# Substitutions in a nanobody against a DUF4258 protein

The target is a DUF4258 domain-containing protein from the DPANN group.

Target sequence: MIELKIEFSKHAKQRMIEREIKFEYIQETIEFPGYTIKNNGKTEAHKNIGNKNLKVVYINEHNFINVVTVIWK

Starting nanobody, numbered sequentially along its chain: EVQLVESGGGLVQPGGSLTLSCAASGSSLDAYIAAWYRQAPGKKRELVAGISISGRIYYADSVKGRFTISRDNAKNSVYLQMNSLRAEDTAVYYCAVTGLRDLGDDHWGQGTLVTVSS

Backbone model:
């Protein structure tokens, strides 16, 4: 069964709690970005959600996505 | 390597309807996230609608209730039904797909022009 598996670093988990960033917003931004930027082995996905822009920085592993950080812009 | 061909664009009056199709070849779409983007002259490309492998669906606020994205894996195709068309929907529409191993590396079709005019 083909599924997107998303894992979070300790830093990313802390940011999600501090900034009240829901998992569903992160998943939506990774799957359906407004645009992406590749930088030094990482991907930055950007998406407008309501009045804010969500930036999700992740590494695309073989079997999962490793989210490095999340931030409201 | 997946190849995408969009079709269904054309000239339509405001309030009209069009169905866009995106036919894939070279690989099966059942392992791809699919989306429609559009770009009007002089504007940035924008995401219109998306459909994940498991069937999660996204619509931009500007098209909610008017557009419907769907996928037919047996026909290796993705569709965009556009209803209640407005002048601001005028753009080149692009189909894009992304594999789970290659997130951030989309495959794009050539685009199909939709013109909404009286």
């Amino acid at each position: 069964m083909i599924e997107l598996k998303i894992e979070f670093s300790k830093h990313a988990k802390q940011r999600m709690i501090e900034r009240e960033i829901k998992f569903e917003y992160i998943q939506e931004t990774i799957e359906f970005p407004g645009y992406t930027i590749k930088n030094n082995g990482k991907t930055e996905a950007h998406k407008n959600i309501g009045n804010k822009n969500l930036k999700v920085v992740y590494i695309n592993e073989h079997n999962f996505i490793n989210v490095v950080t999340v931030i409201w812009k | 390597e997946v190849q995408l061909v969009e079709s269904g664009g054309g000239l339509v009056q405001p309030g009209g309807s069009l169905t866009l199709s995106c036919a894939a070849s070279g690989s099966s779409l059942d392992a791809y996230i699919a989306a429609w983007y559009r770009q009007a002259p002089g504007k940035k490309r924008e995401l219109v609608a998306g459909i994940s492998i498991s069937g999660r669906i996204y619509y931009a606020d500007s098209v909610k209730g008017r557009f419907t994205i769907s996928r037919d894996n047996a026909k290796n195709s993705v569709y965009l039904q556009m209803n209640s068309l407005r002048a601001e929907d005028t753009a080149v529409y692009y189909c894009a797909v992304t594999g789970l191993r290659d997130l951030g590396d989309d495959h794009w079709g050539q685009g199909t022009l939709v013109t909404v005019s009286s």

All structures and binding effects described here are inferred by computation rather than observed in experiments.

## Round 1: A34N

A34N is predicted to leave the binder holding the target much less tightly. Position 34 lies in CDR1, the first of the nanobody's binding loops, and only grazes target F32 with either side chain. Elsewhere, binder L100 gains a backbone hydrogen bond to target N60 and stops packing against target I2. These small shifts do not explain so large a loss. The starting design remains the running best.

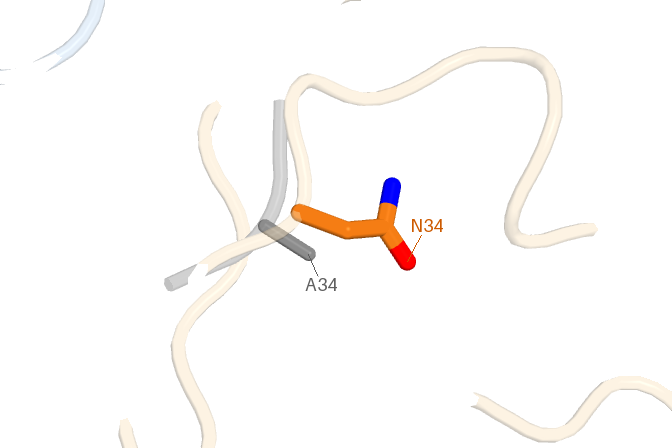
A34N is shown with no target residue near enough to draw; in the close-ups, old side chains are gray, new ones orange and target residues blue. Here and below, any dashes link polar atoms that lie close in one sampled model; the text goes by what most predictions agree on, which may be fewer bonds.

## Round 2: S52W and L103S

In terms of predicted binding, S52W with L103S is a large step backward from the running best. Binder S52, in CDR2, lightly touches target E31 and F32, while L103, in CDR3, packs against target L4, Y58 and I65. The variant cannot be placed reliably on the target. Tryptophan may crowd the first site, and serine may be too small and polar for the second, but their effects cannot be separated. Neither is kept.

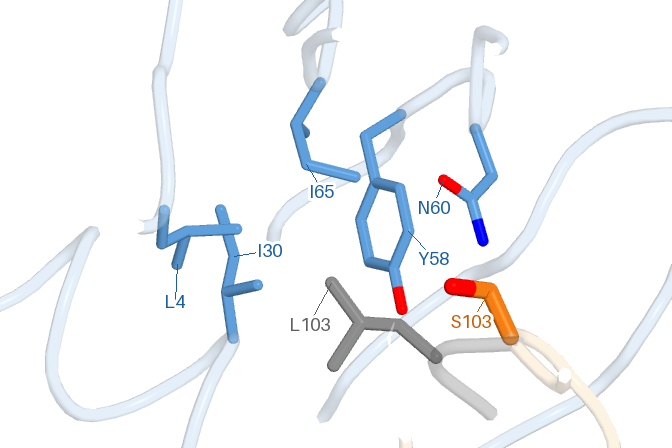
L103S is shown near target L4, I30, Y58, N60 and I65, with the variant laid onto the earlier pose.

## Round 3: I53T

According to the prediction, I53T makes the binder better at holding the target. The original CDR2 isoleucine rests against target I2. Threonine preserves that packing and adds a hydrogen bond to the same residue's backbone, while binder S54 settles against target M1. Threonine is branched like isoleucine but carries a hydroxyl group, which plausibly suits a site offering both a nonpolar side chain and accessible backbone. I53T is carried forward.

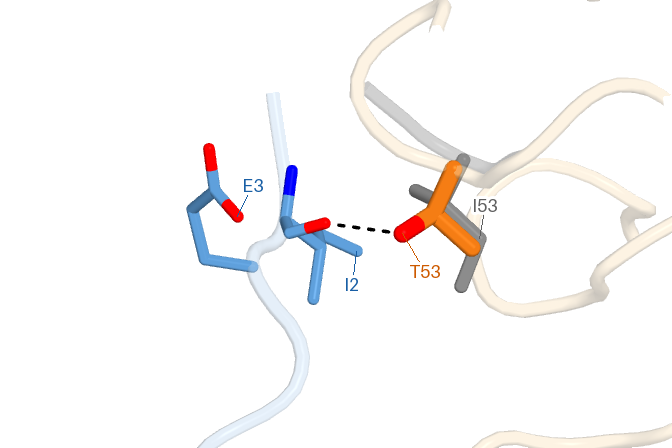
I53T is shown beside target I2 and E3.

## Round 4: S52T and T53Y

Together, S52T and T53Y seem to diminish predicted affinity sharply. In CDR2, T52 packs against target F32, which serine only brushed. Y53 spreads over target M1, I2 and E3 and hydrogen-bonds to the backbone of target L4. However, the hydrogen bond to target I2 disappears, as does the packing of binder S54 on target M1. The larger side chains may disturb a close fit even as they make new contacts. The running best retains S52 and T53.

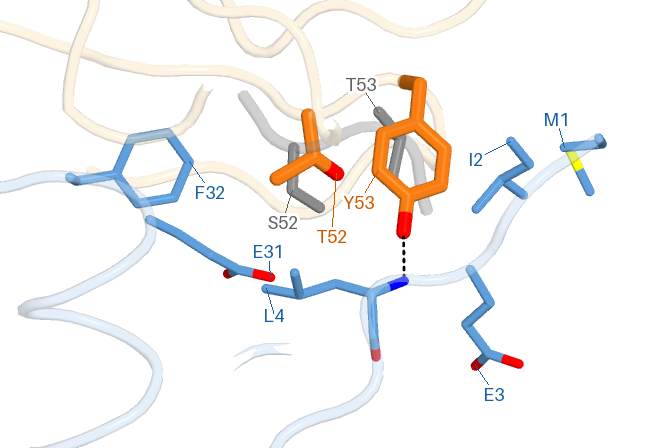
S52T and T53Y are shown with target M1, I2, E3, L4, E31 and F32.

## Round 5: R56Y

Following R56Y, computed binding to the target is greatly reduced. The CDR2 arginine forms a salt bridge with target E31 and lies against target Q27. No dependable pose emerges for the tyrosine variant. Tyrosine is neutral and less flexible, so a likely cause is the loss of a long, positively charged side chain beside an acidic part of the target. R56 stays.

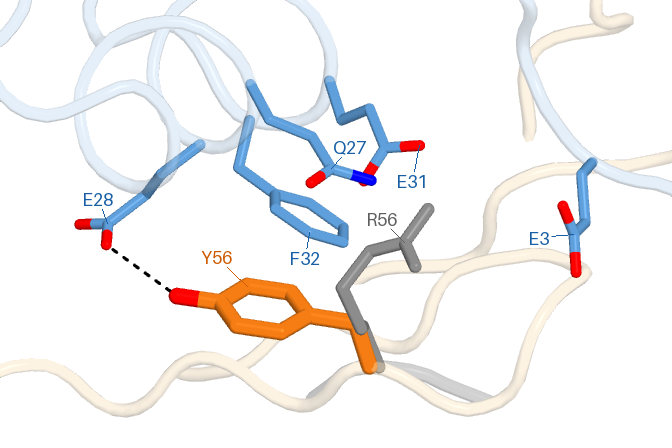
R56Y is shown with target E3, Q27, E28, E31 and F32.

## Round 6: I33A

I33A is expected to leave the binder attached far less tightly. From CDR1, I33 packs against target E31 and F32, where a helix gives way to a loop. With alanine, the binder's placement becomes uncertain. A lone methyl group probably cannot cover the surface that isoleucine does, suggesting that nonpolar bulk here supports the interface. The substitution is discarded.

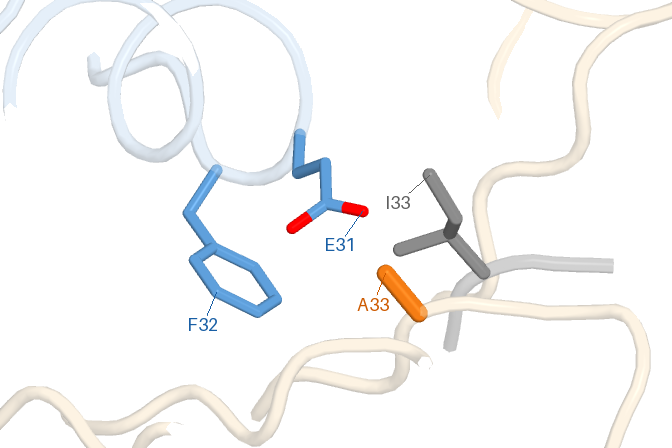
I33A is shown beside target E31 and F32.

## Round 7: D30S and L103I

For predicted binding, D30S with L103I is neither a gain nor a loss relative to the running best. In CDR1, D30S gives up only a faint contact with target I2. In CDR3, isoleucine reproduces leucine's packing against target L4, Y58 and I65 and its backbone hydrogen bond to target N60, so this patch appears to accept a similar hydrophobic residue. New hydrogen bonds from binder S54 to target E3 and, through backbone, from binder R101 to target H62 bring no net benefit. The running best is unchanged.

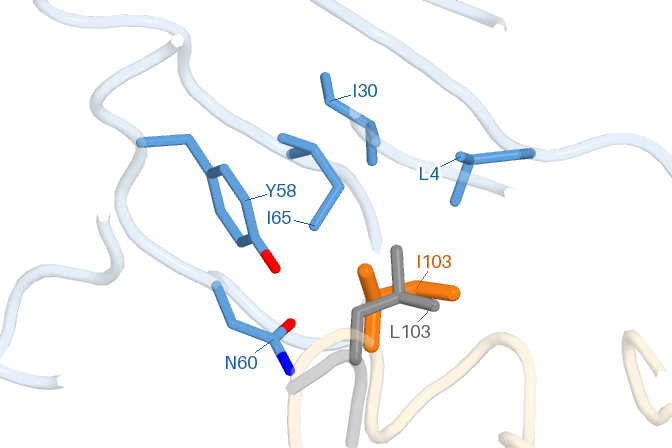
L103I is shown among target L4, I30, Y58, N60 and I65.

## Round 8: G50L and T53I

The prediction is that G50L and T53I make the binder much worse at holding the target. Both lie in CDR2, where G50 just reaches target F32 and T53 hydrogen-bonds to the backbone of target I2. The variant has no trustworthy pose. T53I undoes the favorable change of round 3, and leucine may not fit where glycine did, although G50L is not tested alone. Both are dropped.

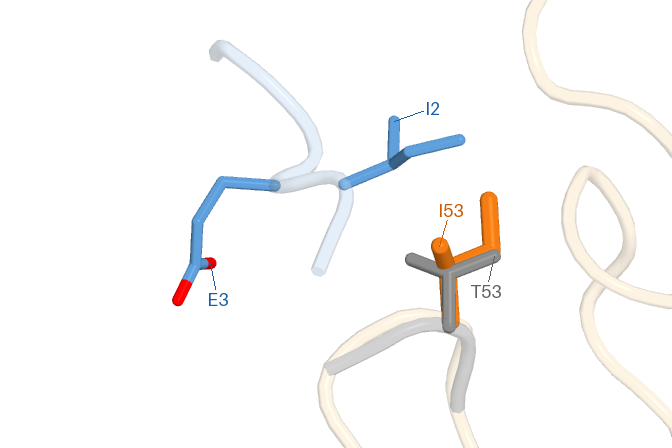
T53I is shown near target I2 and E3, with the variant laid onto the earlier pose.

## Round 9: D102N

D102N appears to enhance modelled affinity. This CDR3 position makes only glancing contact with target N60, whether it holds aspartate or its neutral counterpart, asparagine. The visible difference is next door, where binder L103 gains a backbone hydrogen bond to target Y58. The substitution may help this particular loop sequence settle against the target's strand, but its own contacts do not explain the gain. D102N joins I53T in the running best.

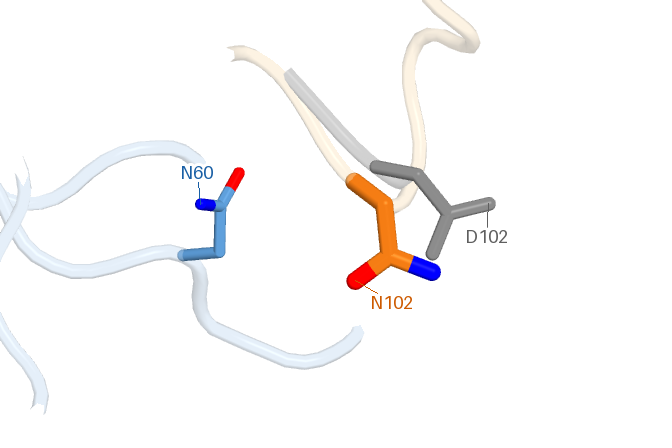
D102N is shown beside target N60.

## Round 10: S52E and S54I

After S52E and S54I, predicted binding is severely reduced. In the running best, these CDR2 serines sit lightly against the target, S52 by target E31 and F32, and S54 by target M1, I2 and E3. The variant yields no reliable complex. Glutamate could be repelled by target E31 or simply be too large, though a contribution from isoleucine cannot be excluded. Both serines stay.

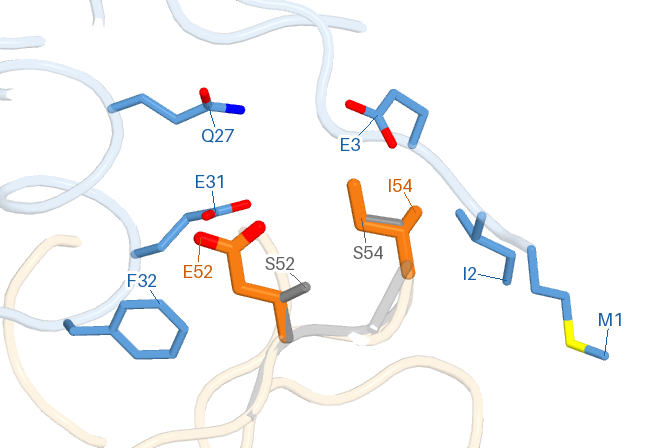
S52E and S54I are shown near target M1, I2, E3, Q27, E31 and F32, with the variant laid onto the earlier pose.

## Round 11: A31L and Y58E

A31L and Y58E are predicted to leave the binder gripping the target less tightly. Binder Y58, in CDR2, lies against target E28, F32 and K47. Glutamate keeps contact with target F32 and forms a salt bridge with target K47, but brings a negative charge close to target E28. In CDR1, L31 packs against target I2, which alanine hardly reached, and elsewhere binder G104 gains a backbone hydrogen bond to target Y58. Repulsion and the missing aromatic ring may outweigh these additions, though the pairing leaves the cause open. Neither substitution is kept.

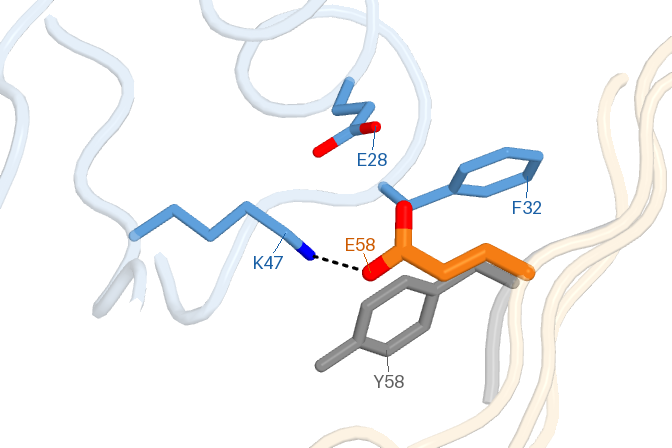
Binder Y58E is shown with target E28, F32 and K47.

## Round 12: R56K

In terms of computed binding, R56K is a step backward from the running best. Here the CDR2 arginine forms salt bridges with target E3 and E31 and packs against target Q27. Lysine retains only the bridge to target E31. Together with round 5, this suggests that positive charge is useful but insufficient: arginine's broad guanidinium group can span acidic partners that lysine's compact amino group does not. R56 is retained.

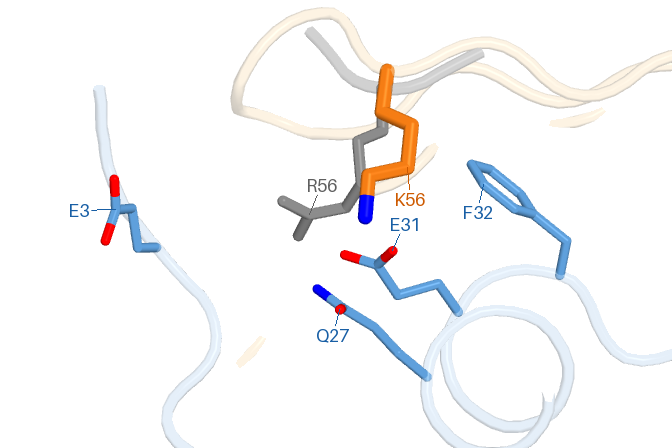
R56K is shown with target E3, Q27, E31 and F32.

## Round 13: L103V and G104I

According to the prediction, L103V with G104I makes the binder worse at holding the target. In CDR3, L103 packs against target L4, Y58 and I65 and makes backbone hydrogen bonds to target Y58 and N60. The shorter valine merely skims target N60. I104 presses on target K38, where glycine had little contact, and binder D106 gains a salt bridge to that lysine, while binder L100 loses its packing on target I2. The loop appears to trade a well-seated hydrophobic anchor for less useful contacts. The pair is rejected.

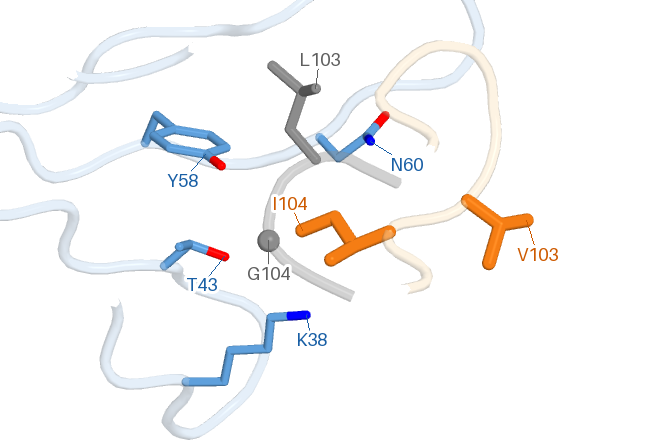
L103V and G104I are shown near target K38, T43, Y58 and N60, with the old binder laid onto the new pose.

## Round 14: R101S and D106L

R101S and D106L together seem to enhance predicted affinity. Neither new CDR3 residue makes much contact. S101 gives up arginine's hydrogen bond to the backbone of target H62 and only brushes target N60, while L106 grazes target T36 from a position that had no stable partner.

Between them, binder G104 gains backbone hydrogen bonds to target T36 and Y58, although binder L103 stops packing against target Y58. The benefit may therefore come from how the loop's backbone lies along the target's strands. Neither substitution can be credited alone, and both enter the running best.

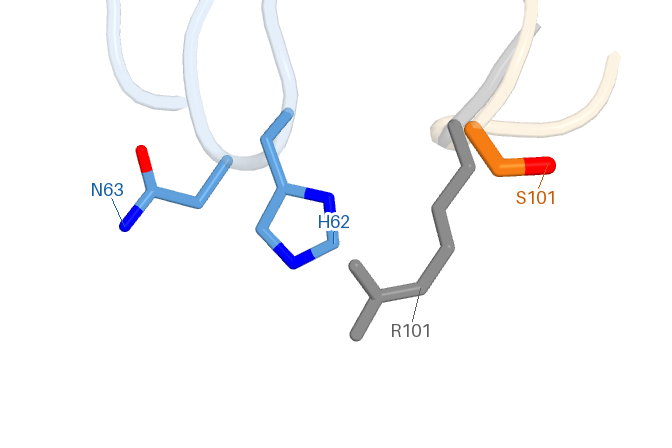
R101S is shown with target H62 and N63.

## Round 15: A31S

Following A31S, modelled binding is essentially unaltered. Alanine and serine both make only marginal contact with target I2 from this CDR1 position. The added hydroxyl finds no hydrogen-bonding partner on the target, consistent with a peripheral site where a small change matters little. The running best keeps A31.

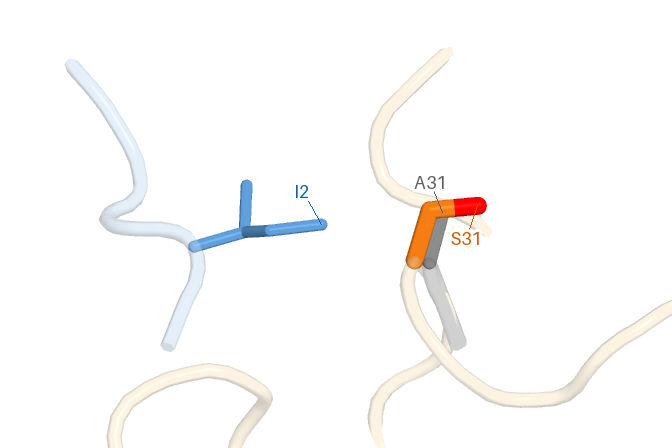
A31S is shown beside target I2.

## Round 16: G104T

G104T is expected to leave the binder bound much less tightly. Threonine packs against target T36 and K38 and hydrogen-bonds to the lysine, but the CDR3 glycine's backbone bonds to target T36 and Y58 are gone.

The effects spread. Binder Y37 loses its hydrogen bond to the backbone of target P33, and binder S52 and L100 lose packing on target F32 and I2, respectively. New contacts from binder R56 to target Q27 and from binder L100 to target L4 and N60 do not compensate. Glycine probably permits a close backbone approach that a side chain obstructs, and it stays.

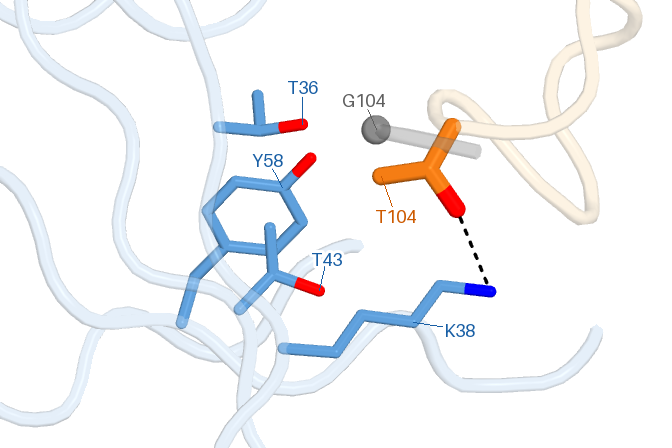
G104T is shown with target T36, K38, T43 and Y58.

## Round 17: S54V

In predicted binding, S54V is neither an advance nor a setback relative to the running best. Valine keeps this CDR2 position against target M1 and extends its packing to target E3, while binder L100 gains contact with target L4. In exchange, binder S52 and T53 no longer pack on target F32 and I2, respectively. The gains and losses plausibly cancel, and S54 remains.

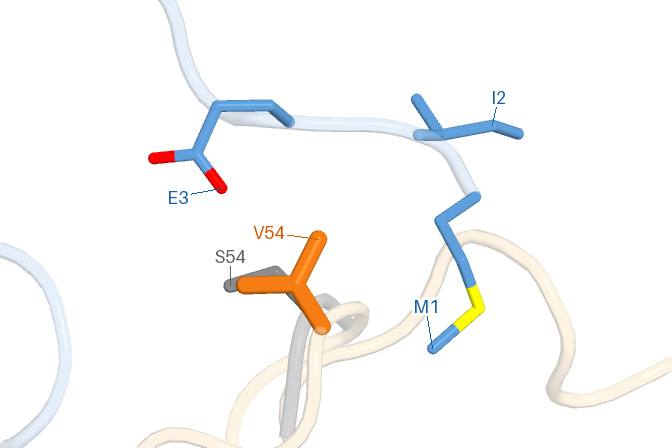
S54V is shown with target M1, I2 and E3.

## Round 18: S54F and G104K

By the prediction, S54F and G104K make the binder far worse at holding the target. Beforehand, S54 in CDR2 rests on target M1, and G104 in CDR3 makes backbone hydrogen bonds to target T36 and Y58. Afterward, the binding arrangement is too uncertain to interpret. Lysine could obstruct the backbone's approach and repel nearby target K38, but the bulky phenylalanine may also contribute. Neither is adopted.

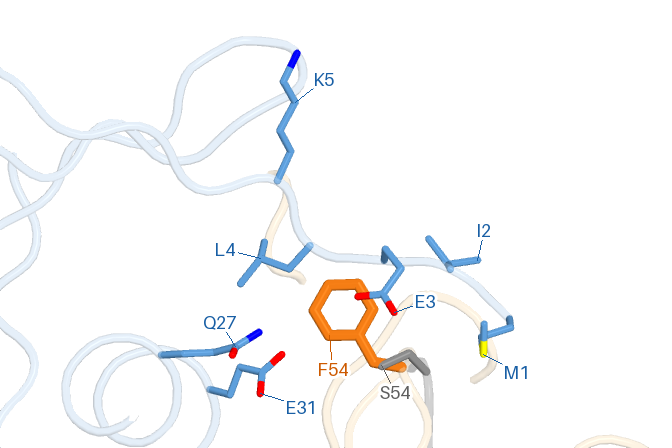
S54F is shown near target M1 through K5, Q27 and E31, with the variant laid onto the earlier pose.

## Round 19: N102D

N102D seems to leave computed affinity intact. The CDR3 asparagine has only slight contact with target K38 and N60, whereas aspartate forms a salt bridge with target K38. The cost of stripping water from the charges may offset their attraction. This substitution reverses round 9 without a matching loss, suggesting that the preference at 102 depends on the surrounding loop, which now carries S101 and L106. N102 is kept.

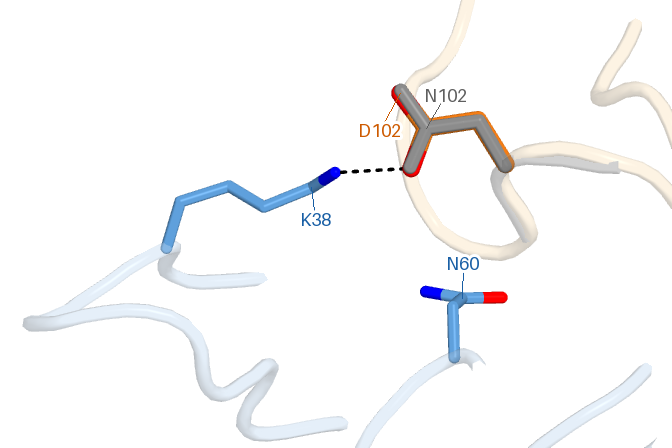
N102D is shown with target K38 and N60.

## What the target wants from a binder

The best design overall carries I53T, R101S, D102N and D106L. It is predicted to bind far better than the starting nanobody, and its interface is modelled with confidence.

Final sequence: EVQLVESGGGLVQPGGSLTLSCAASGSSLDAYIAAWYRQAPGKKRELVAGISTSGRIYYADSVKGRFTISRDNAKNSVYLQMNSLRAEDTAVYYCAVTGLSNLGDLHWGQGTLVTVSS

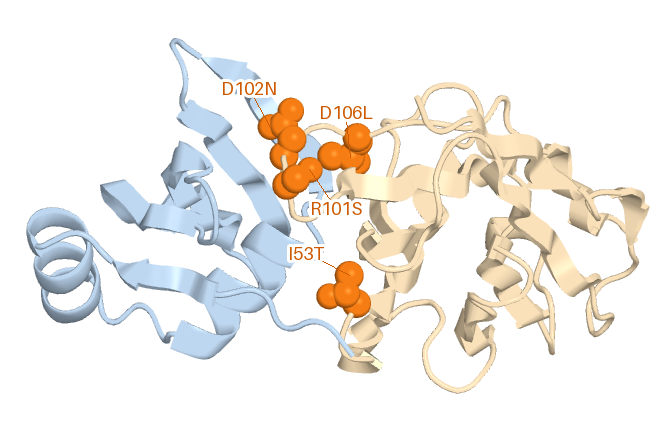
The final complex is shown with the target in pale blue, the binder in pale orange and side chains that differ from the start as orange spheres.

Around target F32, the predictions favor nonpolar and aromatic packing from binder I33, Y58 and framework L47, with framework Y37 hydrogen-bonding to the backbone of target P33. They favor arginine at binder position 56 to span target E3 and E31, and threonine at 53 to meet both the side chain and backbone of target I2, against which binder L100 also packs.

In CDR3, the predictions favor a leucine-sized hydrophobic residue at 103, facing target L4, I30 and I65, followed by glycine at 104. This pair makes backbone hydrogen bonds to target T36, Y58 and N60. Binder S101 and L106 are favored together, apparently through their effect on the loop, and in their presence 102 accepts asparagine or aspartate. Serine at 31 and valine at 54 are also tolerated.

The predictions argue against alanine at binder position 33, asparagine at 34, lysine or tyrosine at 56, and adding a side chain at 104. On the less certain evidence of paired substitutions, they also discourage larger residues at 50 and 52, tyrosine at 53, glutamate at 58 and smaller residues at 103. Extra side-chain contacts are generally not expected to help when they cost the backbone hydrogen bonds that seat the loops on this target.